# Substitutions in a minibinder directed at a 2-oxo-4-hydroxy-4-carboxy-5-ureidoimidazoline decarboxylase

A surface that mixes exposed hydrophobic side chains with carboxylates poses a chemical problem: a binder must cover the former without stranding the latter away from water or a polar partner. The site studied here, on 2-oxo-4-hydroxy-4-carboxy-5-ureidoimidazoline decarboxylase from Anthophila, was such a surface.

Target: MYHTRGSGGILSMPEVNALGDEEFAWLFDNVVEQNPDVAKHVAPKRPFASRRQLKRCFYEYLDNLDVDEKEEVLLNHSDILGQLLDGSLLYDTQYEQENIIFQAMSNEEKELLSTYNESYKEKFGIPFVTSTWENRNRAILTSIQARLQDTRENELQVAFTELKKLCKKRLNHLVWPDVMVSRRT

Starting 63-residue minibinder: MLEKLKEAFELYLKTGDESPLEKAMSELRKSSGSGSTFSSKEEKKAYEFAKFIIIFLVQRENR

Predicted complex (target, then binder):
């Protein structure tokens, strides 16, 4: 009986379109991590024809930001690794997978991750942003270590891409996929 | 904050009186400008419960 996939949505597109601007901005406020103004800019574009169009509106807003604005969006992003490492992460439901993977790490791995996270923030001046957490050995460590090797300019582009992927994942979790209806008359 | 919101929602479900709920939601909205930075676990839980309430109401209206 129990087959509820966490991949299903919460709101249908008609329900999204029925929200007022303030309700939309509230519900979608952290779709772009710590950047609630994005949802405020997207809210007036209702009604959306589809979940795909909703996602496109978020992506278009983000892509139209200039370099300095994109950097500020990244700078606002929560330091999830730092908060996991010091035990201060307060919102476990949204970060359930991250917390599970982190708790499975050895103390030695956690110390190495701490060193990499501090080096990353020192080198690039932004929190480490990743859209994917893997339950494999050292995947997160390998990822941050590899990204540490790049230039700041290239890393900002990679980080912003990861932020957009996270935005897409959060929208997919919040909104039901579009319904494909066979039209035969 | 969370307890007030729960009590207001329970009252709404029992009686249809939305005034305490509207007040509690409005106060939470004003205090949570960014909506993702919280000073306590209780504040975070209240904010998430408020999101649930918005979803519940819109789904009830659309059914």

The effects of substitutions were inferred from predicted structures, so poses and outcomes alike were computed rather than measured. Each step modified the parent, meaning the best design up to that point. Initially, the binder's helix 3 lay across target I10, L11, W26 and L27, with helix 2 also contacting W26.

## T37D

In predicted binding, the T37D variant was impaired. Binder T37, a loop residue, had only grazed target Q34, and the variant could not be placed confidently. Added negative charge may have been unfavorable near an acidic surface, but so marginal a contact explained little.

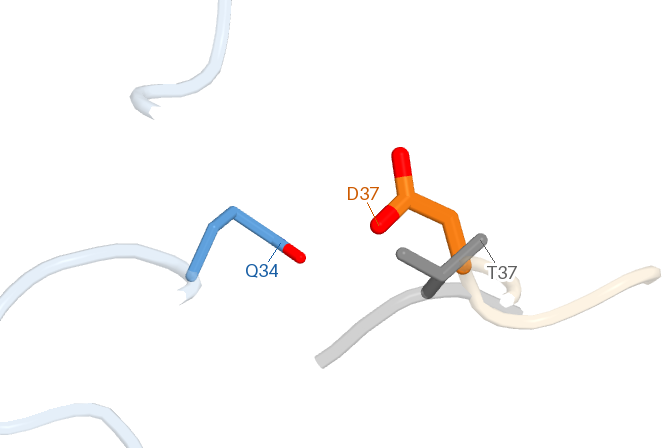
T37D is shown near target Q34 with the variant laid onto the earlier pose, the old side chain gray, the new one orange and target residues blue. Here and below, any dashes link polar atoms that lie close in one sampled model; the text goes by what most predictions agree on, which may be fewer bonds.

## S36V/K41S/Q59E

Bearing S36V/K41S/Q59E, the binder was predicted to bind far less strongly, and its placement became uncertain. In the parent, binder S36 had made a backbone hydrogen bond with target Q34, and binder K41 had rested against target L90. Binder Q59 had hydrogen-bonded to target E15 and the I10 backbone. Glutamate lacks that amide donor and could repel E15, although its effect was not isolated.

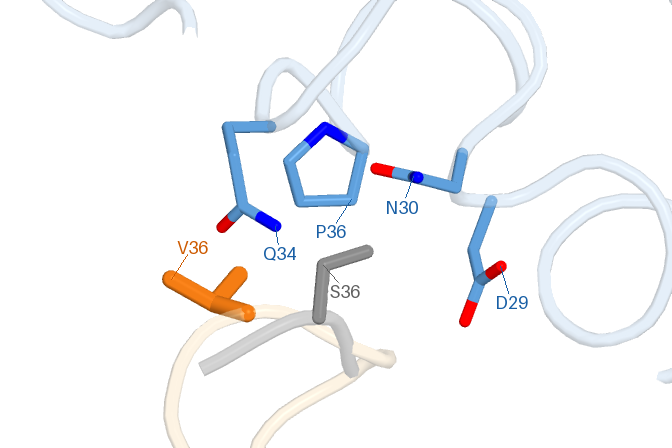
S36V is shown with target D29, N30, Q34 and P36.

## E22H/N62F/R63Q

Assessed in silico, E22H/N62F/R63Q appeared to improve binding, and it became the parent. Near the end of helix 3, binder N62 had scarcely reached target E15 and A18, whereas F62 lay against both and against P14. The ring plausibly extended the buried surface, but the gain belonged to the set. Binder positions 22 and 63 made no persistent contact before or after, and binder K44 lost its contacts with target L90 and Y91.

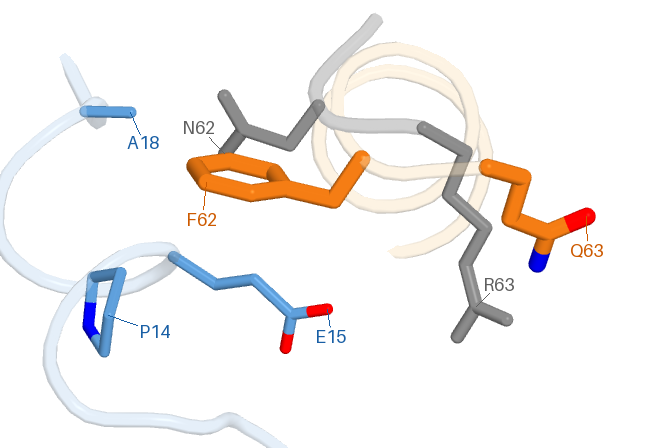
N62F and R63Q are shown with target P14, E15 and A18.

## T37D/K51I/I55L

The computed effect of T37D/K51I/I55L was to reduce binding. In helix 3, binder K51 had contacted target Y2, W26 and L27 and formed a salt bridge with D29; isoleucine retained only W26. Leucine at binder position 55 kept target I10 and L11 but lost Y2 and L27, while binder D37 brushed target D92. The pose shifted, and binder Q59 lost its hydrogen bond to the target I10 backbone. Poorer coverage of L27 and the missing charge pair may both have contributed.

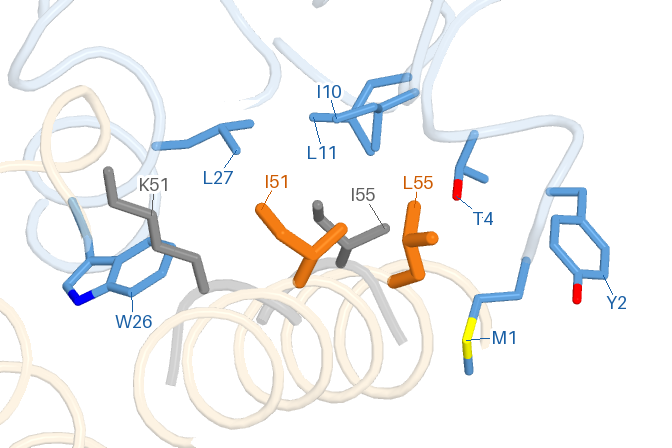
K51I and I55L are shown with target residues including Y2, I10, L11, W26 and L27.

## G33E/F52I

The modelled affinity of G33E/F52I was higher than the parent's, and both substitutions were retained. Binder G33 had made no lasting contact, and E33 lay near the like charge of target E22. Binder position 52 had no stable partner as either residue. Elsewhere, binder Y47 gained a backbone hydrogen bond with target W26, and binder K44 lost a salt bridge to target D92. These contacts did not clearly explain the gain; replacing glycine may have stabilized helix 2.

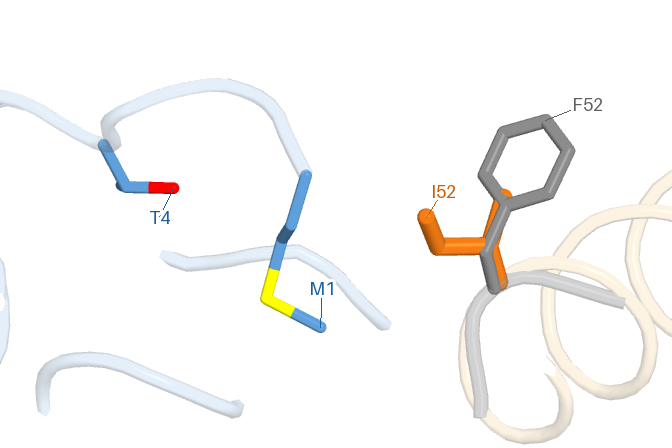
F52I is shown with target M1 and T4.

## A50Y/I54F

With A50Y/I54F, predicted affinity fell sharply, and no reliable pose emerged. Binder A50 had lain against target W26, and binder I54 against target E23, W26 and L27. Two aromatic rings probably overfilled this closely fitted stretch of helix 3, though either alone might have been responsible.

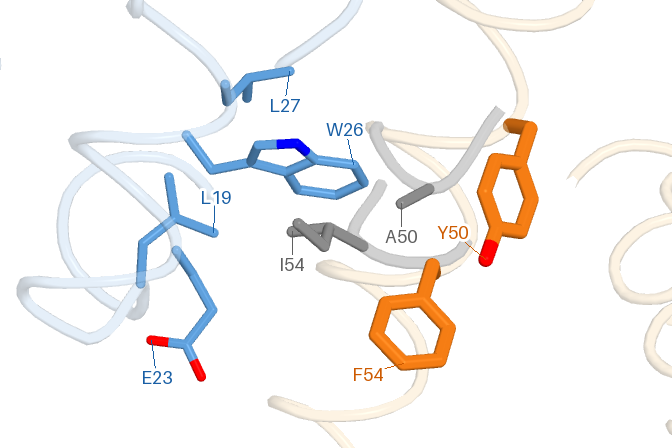
A50Y and I54F are shown with target L19, E23, W26 and L27.

## L28F/I52L/E61Y

Predicted binding of the L28F/I52L/E61Y variant was severely impaired. In helix 2, binder F28 contacted target W26 as leucine had. Binder position 52 remained without a partner, and binder Y61 lost the glutamate's slight contact with target A18. Binder K44 regained its salt bridge to target D92, but binder Y47 lost its backbone hydrogen bond with W26. These modest changes did not account for so large a decline.

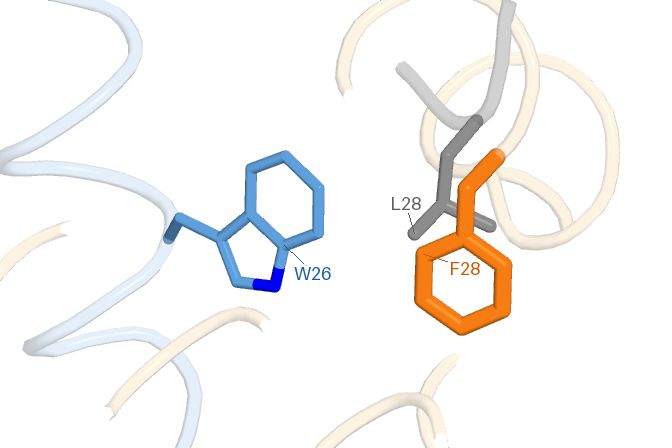
L28F is shown with target W26.

## L28Q

Bearing L28Q, the binder was expected to bind less strongly. Glutamine still lay against target W26, but a polar amide was presumably a poorer cover for the indole than leucine. Binder Y47 again lost its backbone hydrogen bond with W26, and a new hydrogen bond from binder S36 to target Q34 apparently did not compensate.

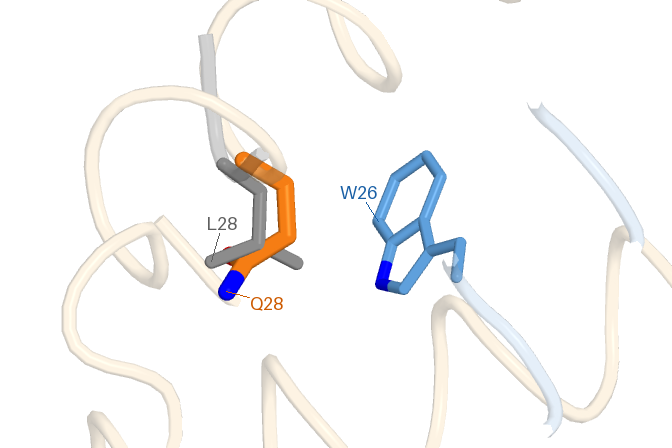
L28Q is shown with target W26, the old binder laid onto the new pose.

## L28V/R29M/I55V

In silico, L28V/R29M/I55V appeared to weaken binding greatly. Binder V28 hardly reached target W26. Binder M29 kept the arginine's contact with W26 but lost target E22, with which methionine cannot pair by charge. Binder V55 still met target I10, L11 and L27, with one carbon fewer. Several small losses may have compounded.

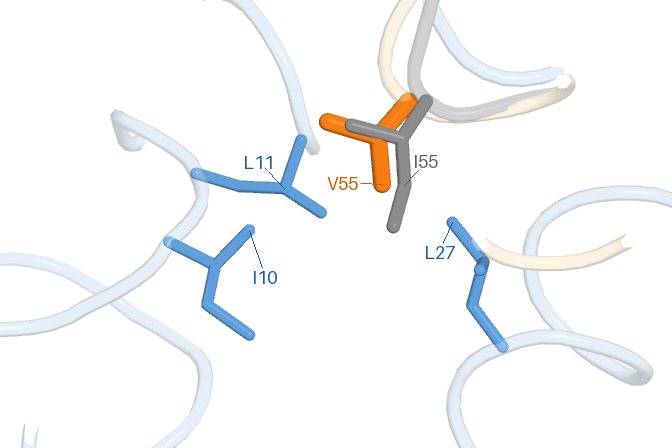
I55V is shown with target I10, L11 and L27.

## E48D/K51I/V58Y

The computed effect of E48D/K51I/V58Y was a large loss of binding, with no dependable pose. Binder E48 had sat near the like charge of target D29, and aspartate preserved that charge while K51I removed D29's salt-bridge partner. Binder V58 had fitted against target E15, A18 and L19, where tyrosine may have been too bulky. K51I had now appeared in two unfavorable sets, but never alone.

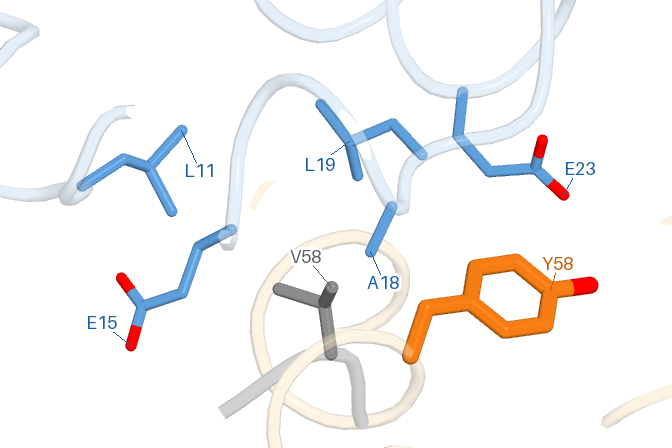
V58Y is shown with target L11, E15, A18, L19 and E23, the variant laid onto the earlier pose.

## L28V

The modelled affinity of L28V was about the same as that of the parent, which was kept. Valine here maintained contact with target W26, suggesting that a smaller aliphatic side chain sufficed. The decline with L28V/R29M/I55V therefore probably arose from the other two substitutions or from the combination.

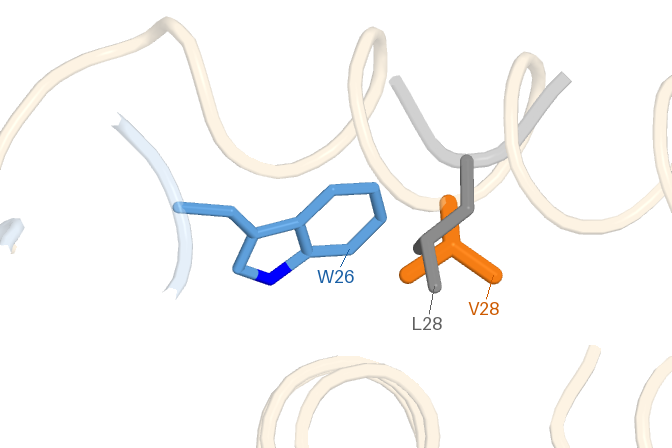
L28V is shown with target W26.

## Y47W/A50G/Q59H

With Y47W/A50G/Q59H, predicted affinity rose, and the set was carried forward. Binder W47 preserved the tyrosine's packing and backbone hydrogen bond with target W26 and added a hydrogen bond to target D29. Binder G50 retained little of the alanine's contact with W26, perhaps leaving room for the larger neighboring ring. Binder H59 kept the glutamine's hydrogen bonds to target E15 and the I10 backbone, though not its packing against E15. Binder K44 regained target D92, while binder V58 lost target A18. No substitution could be credited individually.

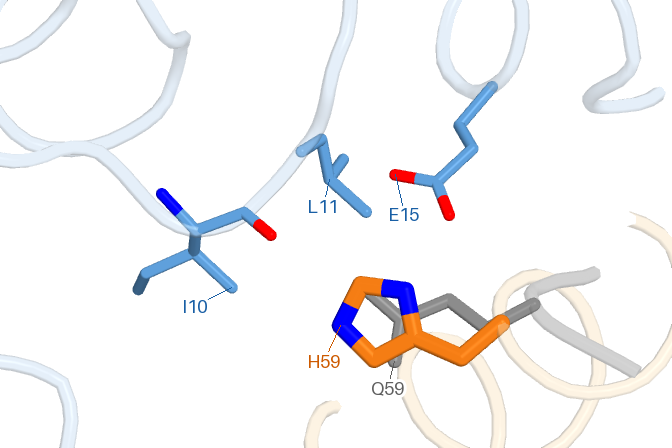
Q59H is shown with target I10, L11 and E15.

## S32V

In predicted binding, the S32V variant was improved, and it became the parent. Neither serine nor valine at this helix 2 position contacted the target persistently. The contacts offered no explanation, and any benefit was presumably indirect.

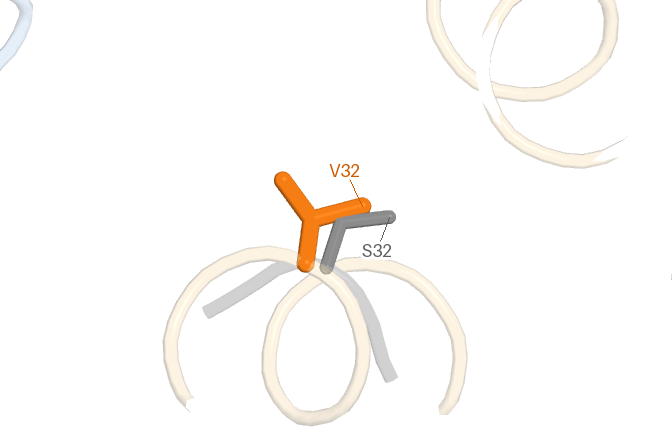
S32V is shown, with no target residue close enough to be drawn.

## V58D

Bearing V58D, the binder was predicted to bind far less strongly and could not be positioned with confidence. Binder V58 had rested against target E15 and L19. Aspartate probably imposed two penalties, burying a charge against leucine and placing it beside another carboxylate.

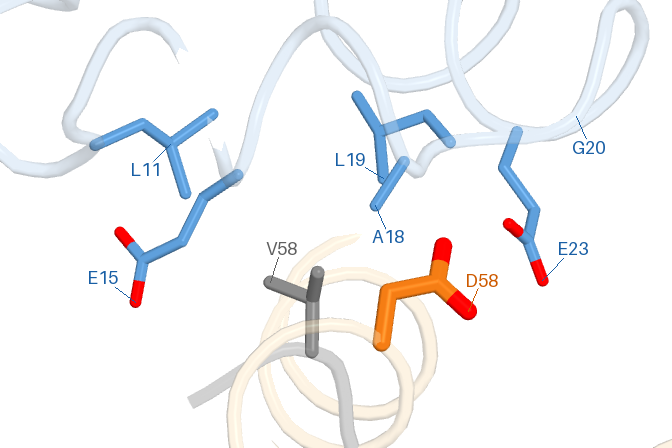
V58D is shown with target residues including E15, L19 and E23, the variant laid onto the earlier pose.

## L28S/R29D/E61Q

Assessed in silico, L28S/R29D/E61Q appeared strongly detrimental to binding and left the pose unresolved. Binder L28 and R29 had both covered target W26, with R29 also forming a salt bridge to target E22. Serine and aspartate likely uncovered the indole and turned that attraction into repulsion. Binder E61 had been peripheral, just reaching target A18.

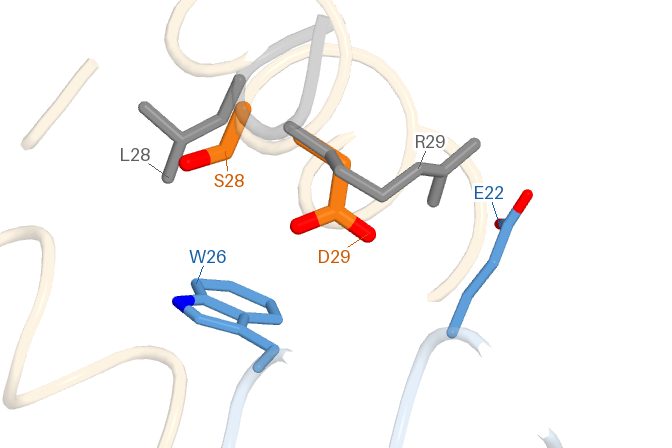
L28S and R29D are shown with target E22 and W26.

## W47R/K51R/I54D

The computed effect of W47R/K51R/I54D was to reduce binding drastically, again without a trustworthy pose. Binder W47 and K51 had each engaged target W26 and D29, and binder I54 had covered target E23, W26 and L27. Arginine preserved the charge at position 51, but the set removed an aromatic contact and introduced aspartate among hydrophobic residues and beside E23. Those two changes seemed the likelier causes.

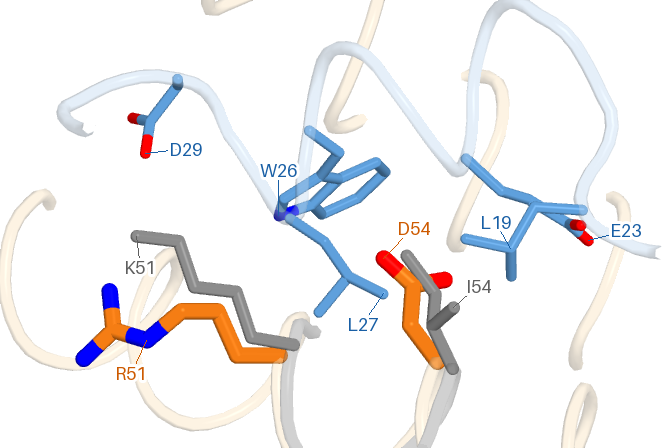
K51R and I54D are shown with target L19, E23, W26, L27 and D29, the variant laid onto the earlier pose.

## Final design and requirements of the site

The best design carried E22H/S32V/G33E/Y47W/A50G/F52I/Q59H/N62F/R63Q. Its predicted binding was far better than that of the starting design, and its interface was modelled confidently.

Final sequence: MLEKLKEAFELYLKTGDESPLHKAMSELRKSVESGSTFSSKEEKKAWEFGKIIIIFLVHREFQ

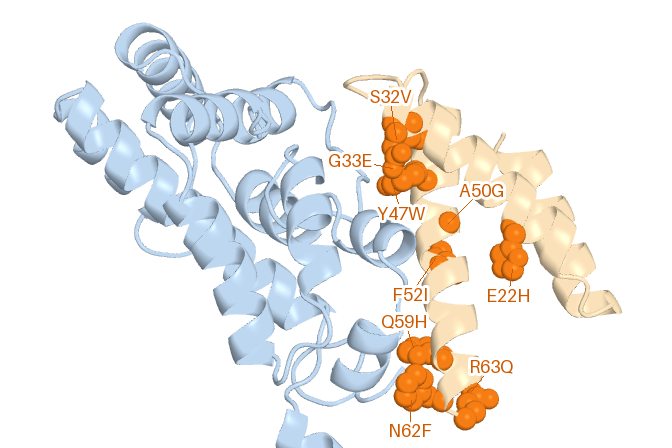
The final complex is shown with the target pale blue, the binder pale orange and side chains that differ from the start as orange spheres.

The predictions favored a close-fitting hydrophobic center. Target W26 was surrounded by binder M25, L28, R29, W47, K51 and I54, with leucine or valine suitable at position 28, an aromatic ring at 47 and a small residue at 50. Along helix 3, the branched aliphatic I54, I55 and V58 together covered target I10, L11, L19 and L27, and F62 extended the interface to target P14 and A18.

Around this center, the predictions favored cations and hydrogen-bond donors facing the target's acids: binder R29 for E22, W47 and K51 for D29, K44 for D92, and histidine or glutamine at 59 for E15 and the I10 backbone. They disfavored aspartate at binder positions 37 and 58 and glutamine at 28. On the weaker evidence of combined substitutions, they also disfavored acids at 29, 54 and 59, loss of the positive charge at 29 or 51, and bulky rings at 28, 50, 54 and 58.